Engineer: The target is archaeal large ribosomal subunit protein eL20: MLSIYRVSGKFRMGEFIQKFSIEVIAENEDKAKEYTYSILGSKHKVKRYHIWIQDIQKISPDEAEDPRVAFKYKLLTEGQIVQ

The starting design is a nanobody: EVQLVESGGGLVQPGGSLRLSCAASGRTDSIQIMAWFRQAPGQEREFVAGIEANGYELLYADSVRGRFTNSRDNSKNTLYLQMNSLRAEDTAVYYCAAFVRVKDPKGRPRRRVLYWGQGTLVTVSS

This is the structural model for those sequences.
């Protein structure tokens, strides 16, 4: 049900285009995209129309580079439920 | 390899406080997250609180939020859990855990493993 997605692409910050790559836990690709827009919008104060998702792939917990994402995924799927 | 030793458990009255310690030794540079779990008799082990190796808090279980606080010393090898406003339902064996990235000899994606301490008993008795 839950999966780790690596989402990458570009966003505009003023006159500059920045690349991004983030990892999110989501139920499906559509949710992963929504979480990505929310995270980037909050972190960089950019509008959704200035965020271009170019790639989204489902990855294993072992492939995840973000230790927080890997740990949270393990808690949600393998260990006891914690909130 | 990582070794974890908990201490500070004991008997305390409801509303009281305790401070648990977890000393980590061995290959501590590979620890990415340290955490506390607890297990009451007849229950599954549950997550309590976690903290990243850099000292930033990760999250707390809802049942302990506002009452328990994680912290680390400057050496980053000792994790503390300050438990305030203790309740009978907090009675459990408390385990320290380390989330470690294990190196793959062939350079393939490195796995992450949880190492566990032996546990320290906390009894909240009225």
């Amino acid at each position: 049900m839950l999966s780790i997605y690596r989402v990458s692409g570009k966003f505009r910050m003023g006159e500059f285009i920045q690349k991004f790559s983030i990892e999110v836990i989501a139920e499906n690709e559509d949710k992963a995209k929504e979480y990505t827009y929310s995270i980037l919008g909050s972190k960089h104060k950019v509008k959704r129309y200035h965020i271009w998702i170019q790639d989204i792939q489902k990855i294993s917990p072992d492939e995840a580079e973000d230790p927080r994402v890997a740990f949270k995924y393990k808690l949600l799927t393998e260990g006891q439920i914690v909130q | 390899e990582v070794q974890l030793v908990e201490s500070g458990g004991g008997l305390v009255q409801p509303g009281g406080s305790l401070r648990l310690s977890c000393a980590a030794s061995g290959r501590t540079d590979s620890i990415q997250i340290m955490a506390w779990f607890r297990q009451a008799p007849g229950q599954e082990r549950e997550f309590v609180a976690g903290i990243e190796a850099n000292g930033y808090e990760l999250l707390y279980a809802d049942s302990v939020r506002g009452r328990f606080t994680n912290s680390r010393d400057n050496s980053k090898n000792t994790l503390y859990l300050q438990m305030n406003s203790l309740r009978a339902e907090d009675t459990a064996v408390y385990y320290c855990a380390a989330f470690v990235r294990v190196k793959d000899p062939k350079g393939r994606p490195r796995r992450r493993v949880l190492y566990w301490g032996q546990g320290t008993l906390v009894t909240v008795s009225s």

How does it sit?

Analyst: All structures and binding outcomes here are computed, not measured. Numbering is sequential along each chain, with no antibody scheme. The nanobody covers a mostly helical stretch of the target. Binder I33, F47, L58 and F99 surround target F71, while framework F37 and F47 meet target L75. CDR1 touches target P67, CDR2 pairs with target R68, and CDR3 reaches target P61, A64, A70 and K74.

Engineer: Does R112->W in CDR3 strengthen or weaken the complex?

Analyst: It is predicted to strengthen it, so this becomes the reference, the best design so far and the base for further changes. Arginine hydrogen-bonds to the backbone of target P61 and A64 and touches A70. Tryptophan keeps the A64 and A70 contacts, lies against target D62 and P67, and bonds to D62 through its own backbone. Its broad ring probably covers this patch better.

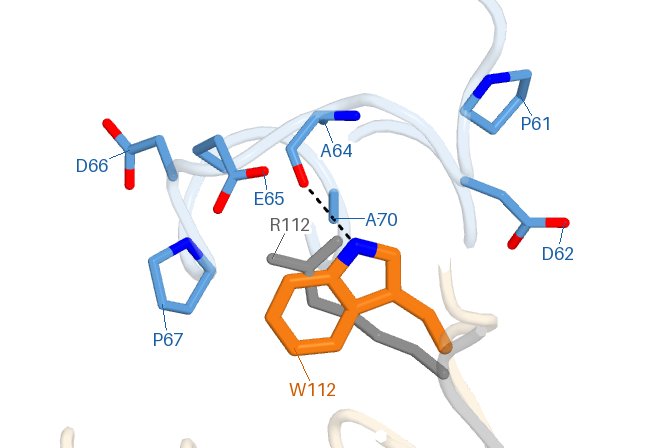
R112->W, with the old side chain gray, the new one orange, and target residues including D62, A64, P67 and A70 blue. In every panel, a dashed line is a polar contact in that particular model; the text goes by what most predictions agree on, which may be fewer bonds.

Engineer: What happens to binding with L114->G in CDR3?

Analyst: Predicted binding gets much weaker. Leucine rests against target K74, whereas the glycine variant cannot be placed reliably. Lost packing and a floppier loop are plausible causes.

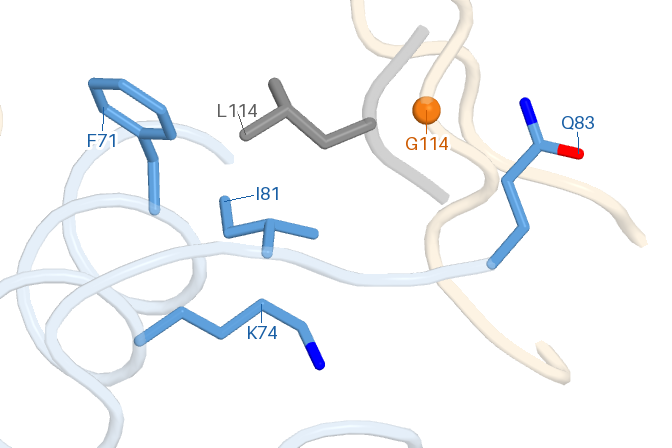
L114->G beside target F71, K74 and I81.

Engineer: Will the target be bound less tightly after L114->R?

Analyst: Yes, far less tightly in the prediction, with no dependable pose. Putting a positive charge where leucine meets target K74 may cause repulsion.

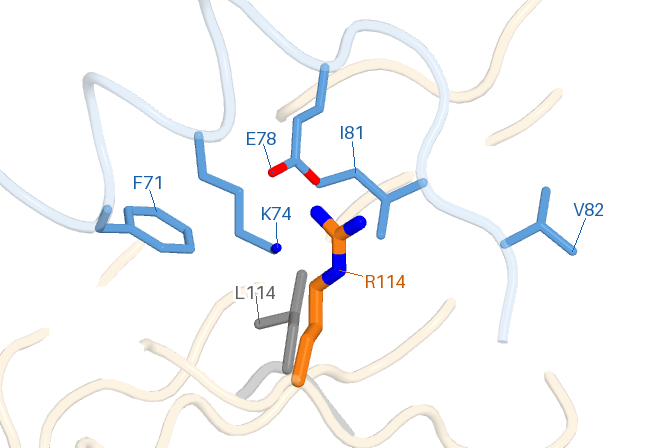
L114->R, laid onto the earlier pose, near target F71, K74 and E78.

Engineer: Is a variant with F99->R and R110->H, both in CDR3, likely to gain or lose affinity?

Analyst: It is expected to lose a great deal. Binder F99 lies on target A70 and F71, while R110 only grazes target D62. The variant's placement is uncertain. Charge on that nonpolar patch could be costly, but this trial cannot separate the changes.

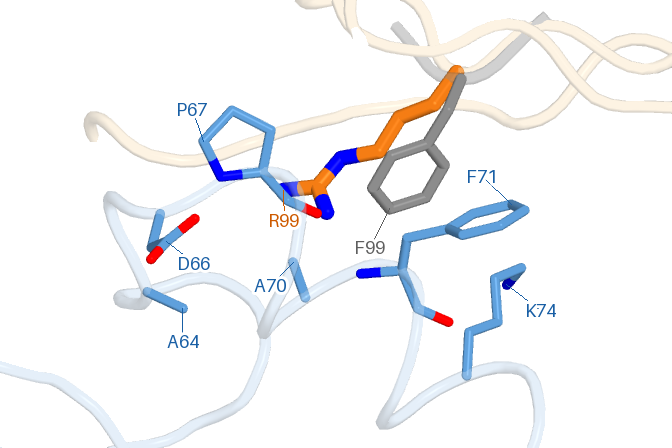
F99->R, laid onto the earlier pose, near target A70, F71 and K74.

Engineer: Rate E52->V in CDR2 with L114->F as positive, negative or null for affinity.

Analyst: Positive, by prediction, and both join W112 in the reference. Valine gives up glutamate's salt bridge to target R68 but still touches it. Phenylalanine extends leucine's contact with target K74 to F71 and I81. The ring may fill that largely hydrophobic site better, though neither change can be credited alone.

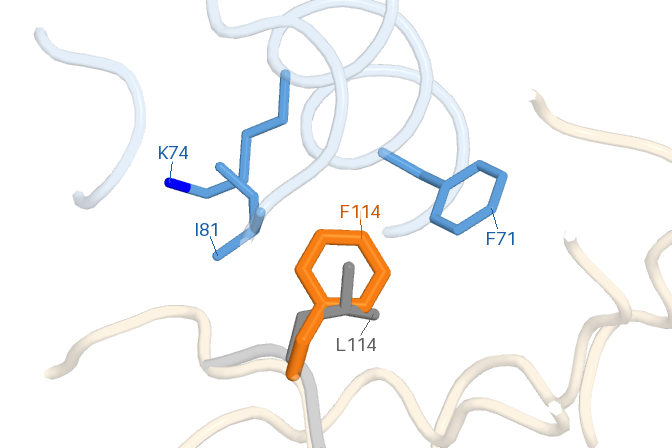
L114->F among target F71, K74 and I81.

Engineer: Does F114->V strengthen or weaken the complex?

Analyst: It weakens the modelled complex. Valine holds none of the ring's contacts with target F71, K74 and I81, and binder A35 also loses target F71. Being hydrophobic seems insufficient without reach.

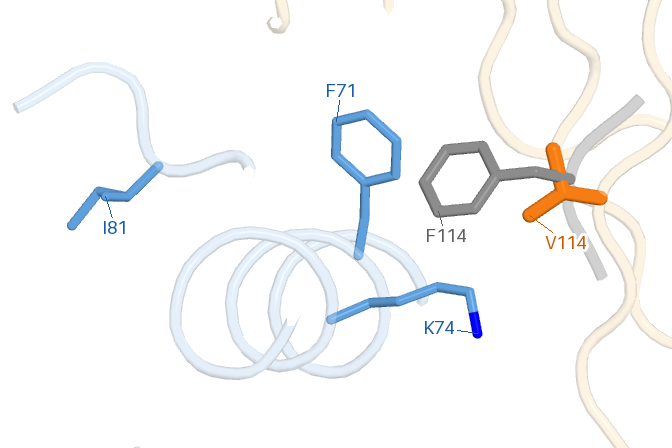
F114->V beside target F71, K74 and I81.

Engineer: What happens if we go with R111->I in CDR3?

Analyst: Predicted binding is roughly unchanged, so the reference stays. Arginine leans on target D62 and isoleucine merely brushes it, suggesting that this contact matters little.

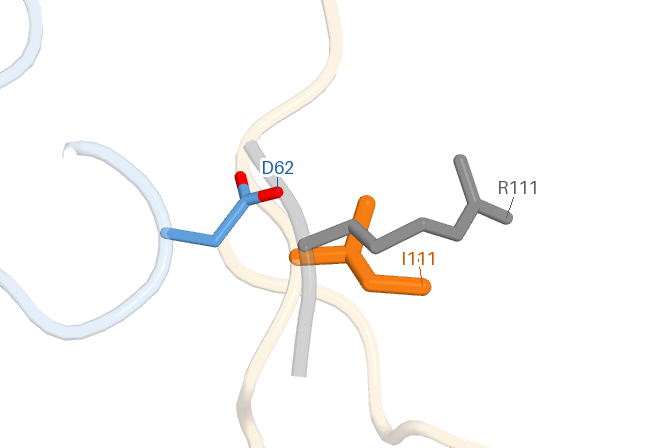
R111->I next to target D62.

Engineer: Will the target be held less tightly after R101->E in CDR3?

Analyst: Yes, much less tightly, as computed. Arginine hydrogen-bonds to the backbone of target D62 and A64 and forms a salt bridge with E65. Glutamate makes no lasting contact. Binder R111 and W112 also lose interactions with target D62, although binder L59 and R110 gain contacts. A carboxylate cannot donate those hydrogen bonds, and this acidic stretch probably repels it.

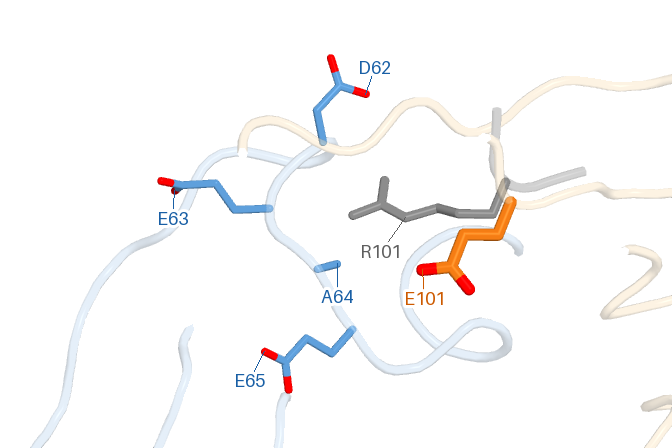
R101->E facing target D62, E63, A64 and E65.

Engineer: Is Q32->R in CDR1 likely to gain or lose affinity?

Analyst: Likely neither; predicted affinity holds. Both side chains rest on target P67, which offers no charge to pair with. Binder F37 and L59 pick up contacts while F114 loses target K74, with no evident net effect.

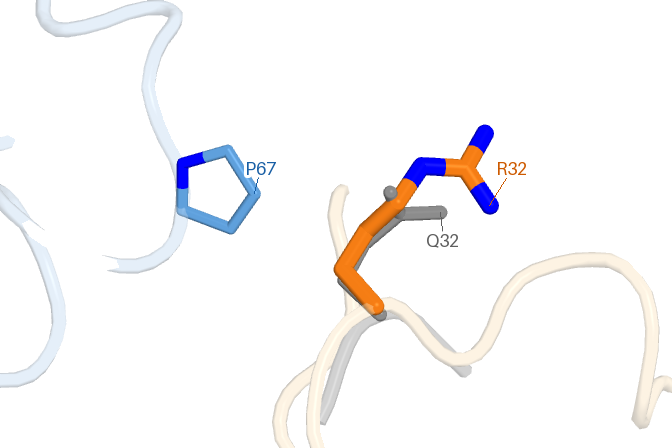
Q32->R against target P67.

Engineer: Rate Q32->R together with R110->L.

Analyst: Null for predicted affinity. Binder position 32 again stays on target P67. In this reference, R110 forms a salt bridge with target E65, whereas leucine only skims target D62, so the bridge looks dispensable.

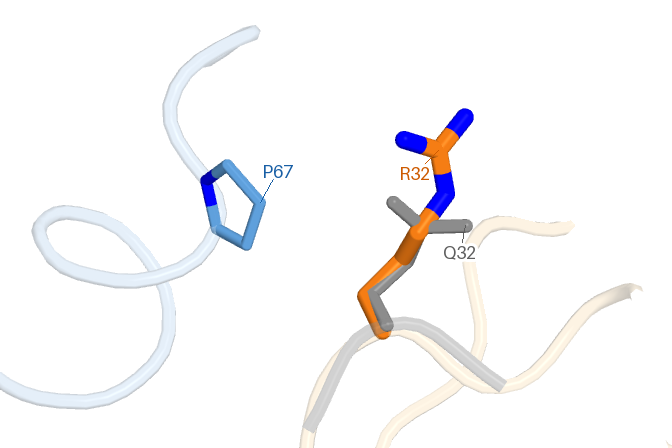
Q32->R, from the paired changes, beside target P67.

Engineer: Do F99->M and F114->R strengthen or weaken the complex?

Analyst: They weaken it sharply in the prediction. Binder F99 touches target A70, F71 and K74, while methionine keeps only F71. Arginine replaces the ring's packing at 114 with a positive charge near target K74, and binder F37 loses target F71. Repulsion and poorer packing could both contribute.

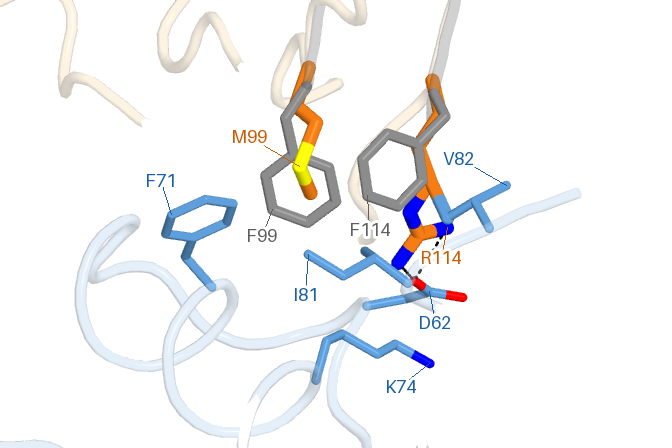
F114->R and F99->M near target F71, K74 and I81, with the old binder laid onto the new pose.

Engineer: What happens to binding with F99->I and R111->I?

Analyst: It is predicted to get far weaker. No trustworthy pose shows what replaces the old contacts. Since R111->I alone is tolerated, suspicion falls on F99->I: a branched side chain may not match a flat ring against target A70, F71 and K74.

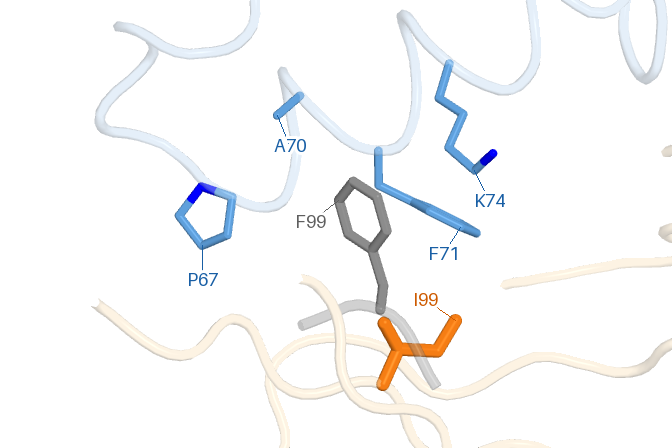
F99->I near target P67, A70, F71 and K74.

Engineer: Will the target be bound less tightly after G55->D in CDR2?

Analyst: No, about equally tightly, as modelled. Glycine has no stable contact, and aspartate adds a salt bridge to target R68. Meanwhile binder F37 gains target I81 and binder F114 loses target K74. The bridge may barely repay the cost of stripping water from its charges.

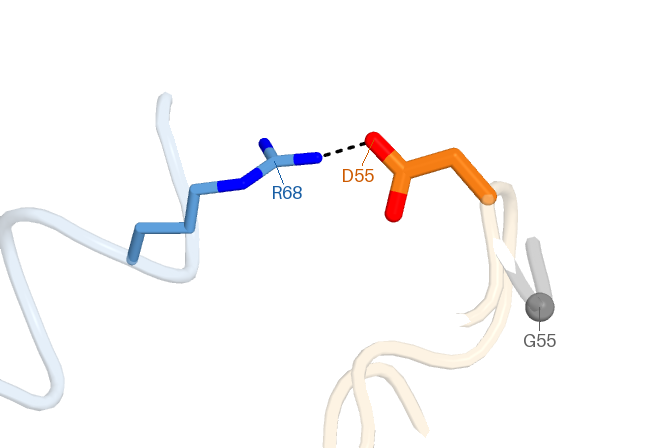
G55->D beside target R68.

Engineer: Assess whether F99->R with F114->V gains or loses affinity.

Analyst: A large loss is expected. Both rings against target F71 and K74 are gone, and no convincing pose emerges. F114->V alone costs less, which suggests that arginine at 99 adds damage.

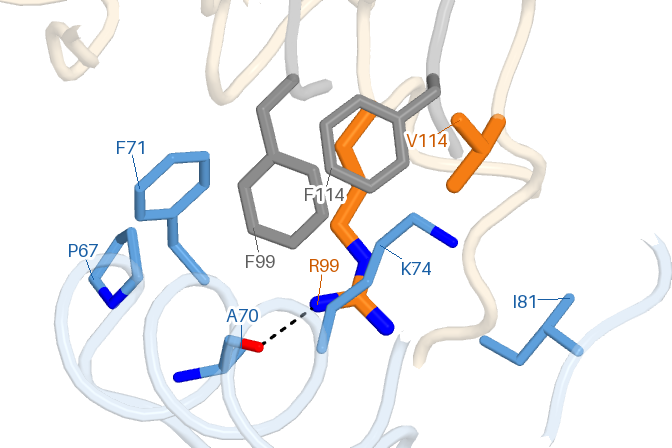
F99->R and F114->V near target A70, F71, K74 and I81.

Engineer: Rate G55->D with F99->A as positive, negative or null.

Analyst: Strongly negative for computed affinity, with the pose unresolved. G55->D alone is neutral, pointing to F99->A. A methyl group probably cannot span target A70, F71 and K74 as the ring does.

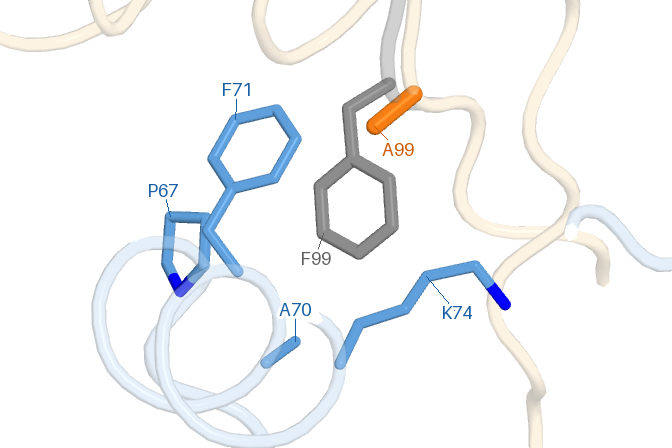
F99->A near target P67, A70, F71 and K74.

Engineer: Does R110->L by itself strengthen or weaken the complex?

Analyst: Neither, according to the prediction. The bridge to target E65 again gives way to a glancing touch on D62. Binder F37 and L59 gain contacts with target I81 and F71 respectively, which may compensate.

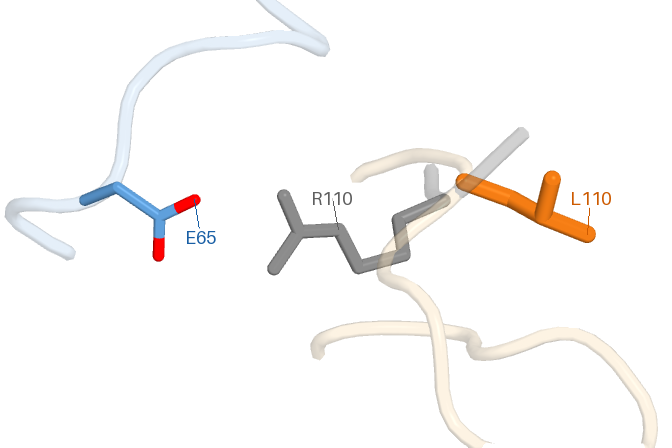
R110->L beside target E65.

Engineer: What happens with R101->K and R111->K?

Analyst: Expected binding stays about level, and the reference stands. K101 keeps the hydrogen bonds to the backbone of target D62 and A64 but loses the E65 bridge. K111 still touches target D62, binder W112 stops packing there, and binder F37, E44 and L59 gain contacts. Given glutamate's result, a positive hydrogen-bond donor seems to be what counts at 101.

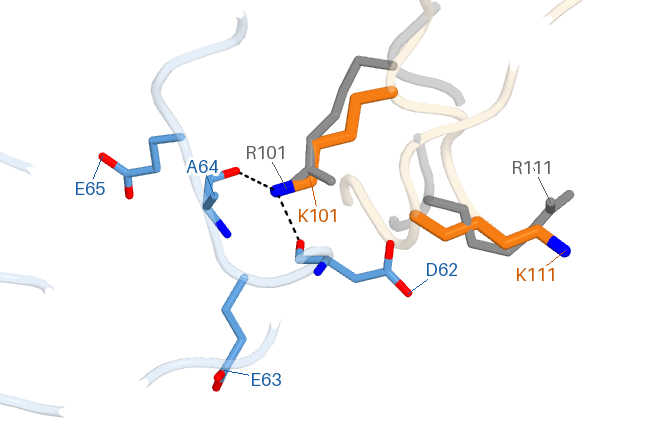
R101->K and R111->K beside target D62, E63, A64 and E65.

Engineer: Which design is best overall?

Analyst: The one carrying E52->V, R112->W and L114->F: EVQLVESGGGLVQPGGSLRLSCAASGRTDSIQIMAWFRQAPGQEREFVAGIVANGYELLYADSVRGRFTNSRDNSKNTLYLQMNSLRAEDTAVYYCAAFVRVKDPKGRPRRWVFYWGQGTLVTVSS

It is predicted to bind far better than the start, with moderate confidence in its interface.

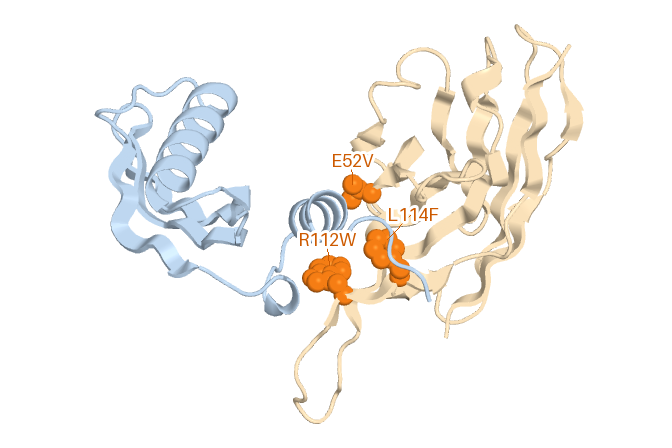
The final complex, with the target pale blue, the binder pale orange, and the side chains changed from the start as orange spheres.

Engineer: What does this target want from a binder?

Analyst: The predictions favor aromatic packing along the target's helical face: binder W112 over target P67 and A70, F99 over A70, F71 and K74, and F114 over F71, K74 and I81. The case for F99 rests on paired changes. Binder I33, F37 and F47 also surround target F71, though they are untested. At binder 101, the predictions favor arginine or lysine, donating hydrogen bonds to the backbone of the target's acidic stretch.

Binder positions 32, 55, 110 and 111 tolerate the changes tried, and individual salt bridges appear to count for little. The predictions argue against shrinking the side chains at binder 99 or 114, putting positive charge at either, or placing an acid at 101.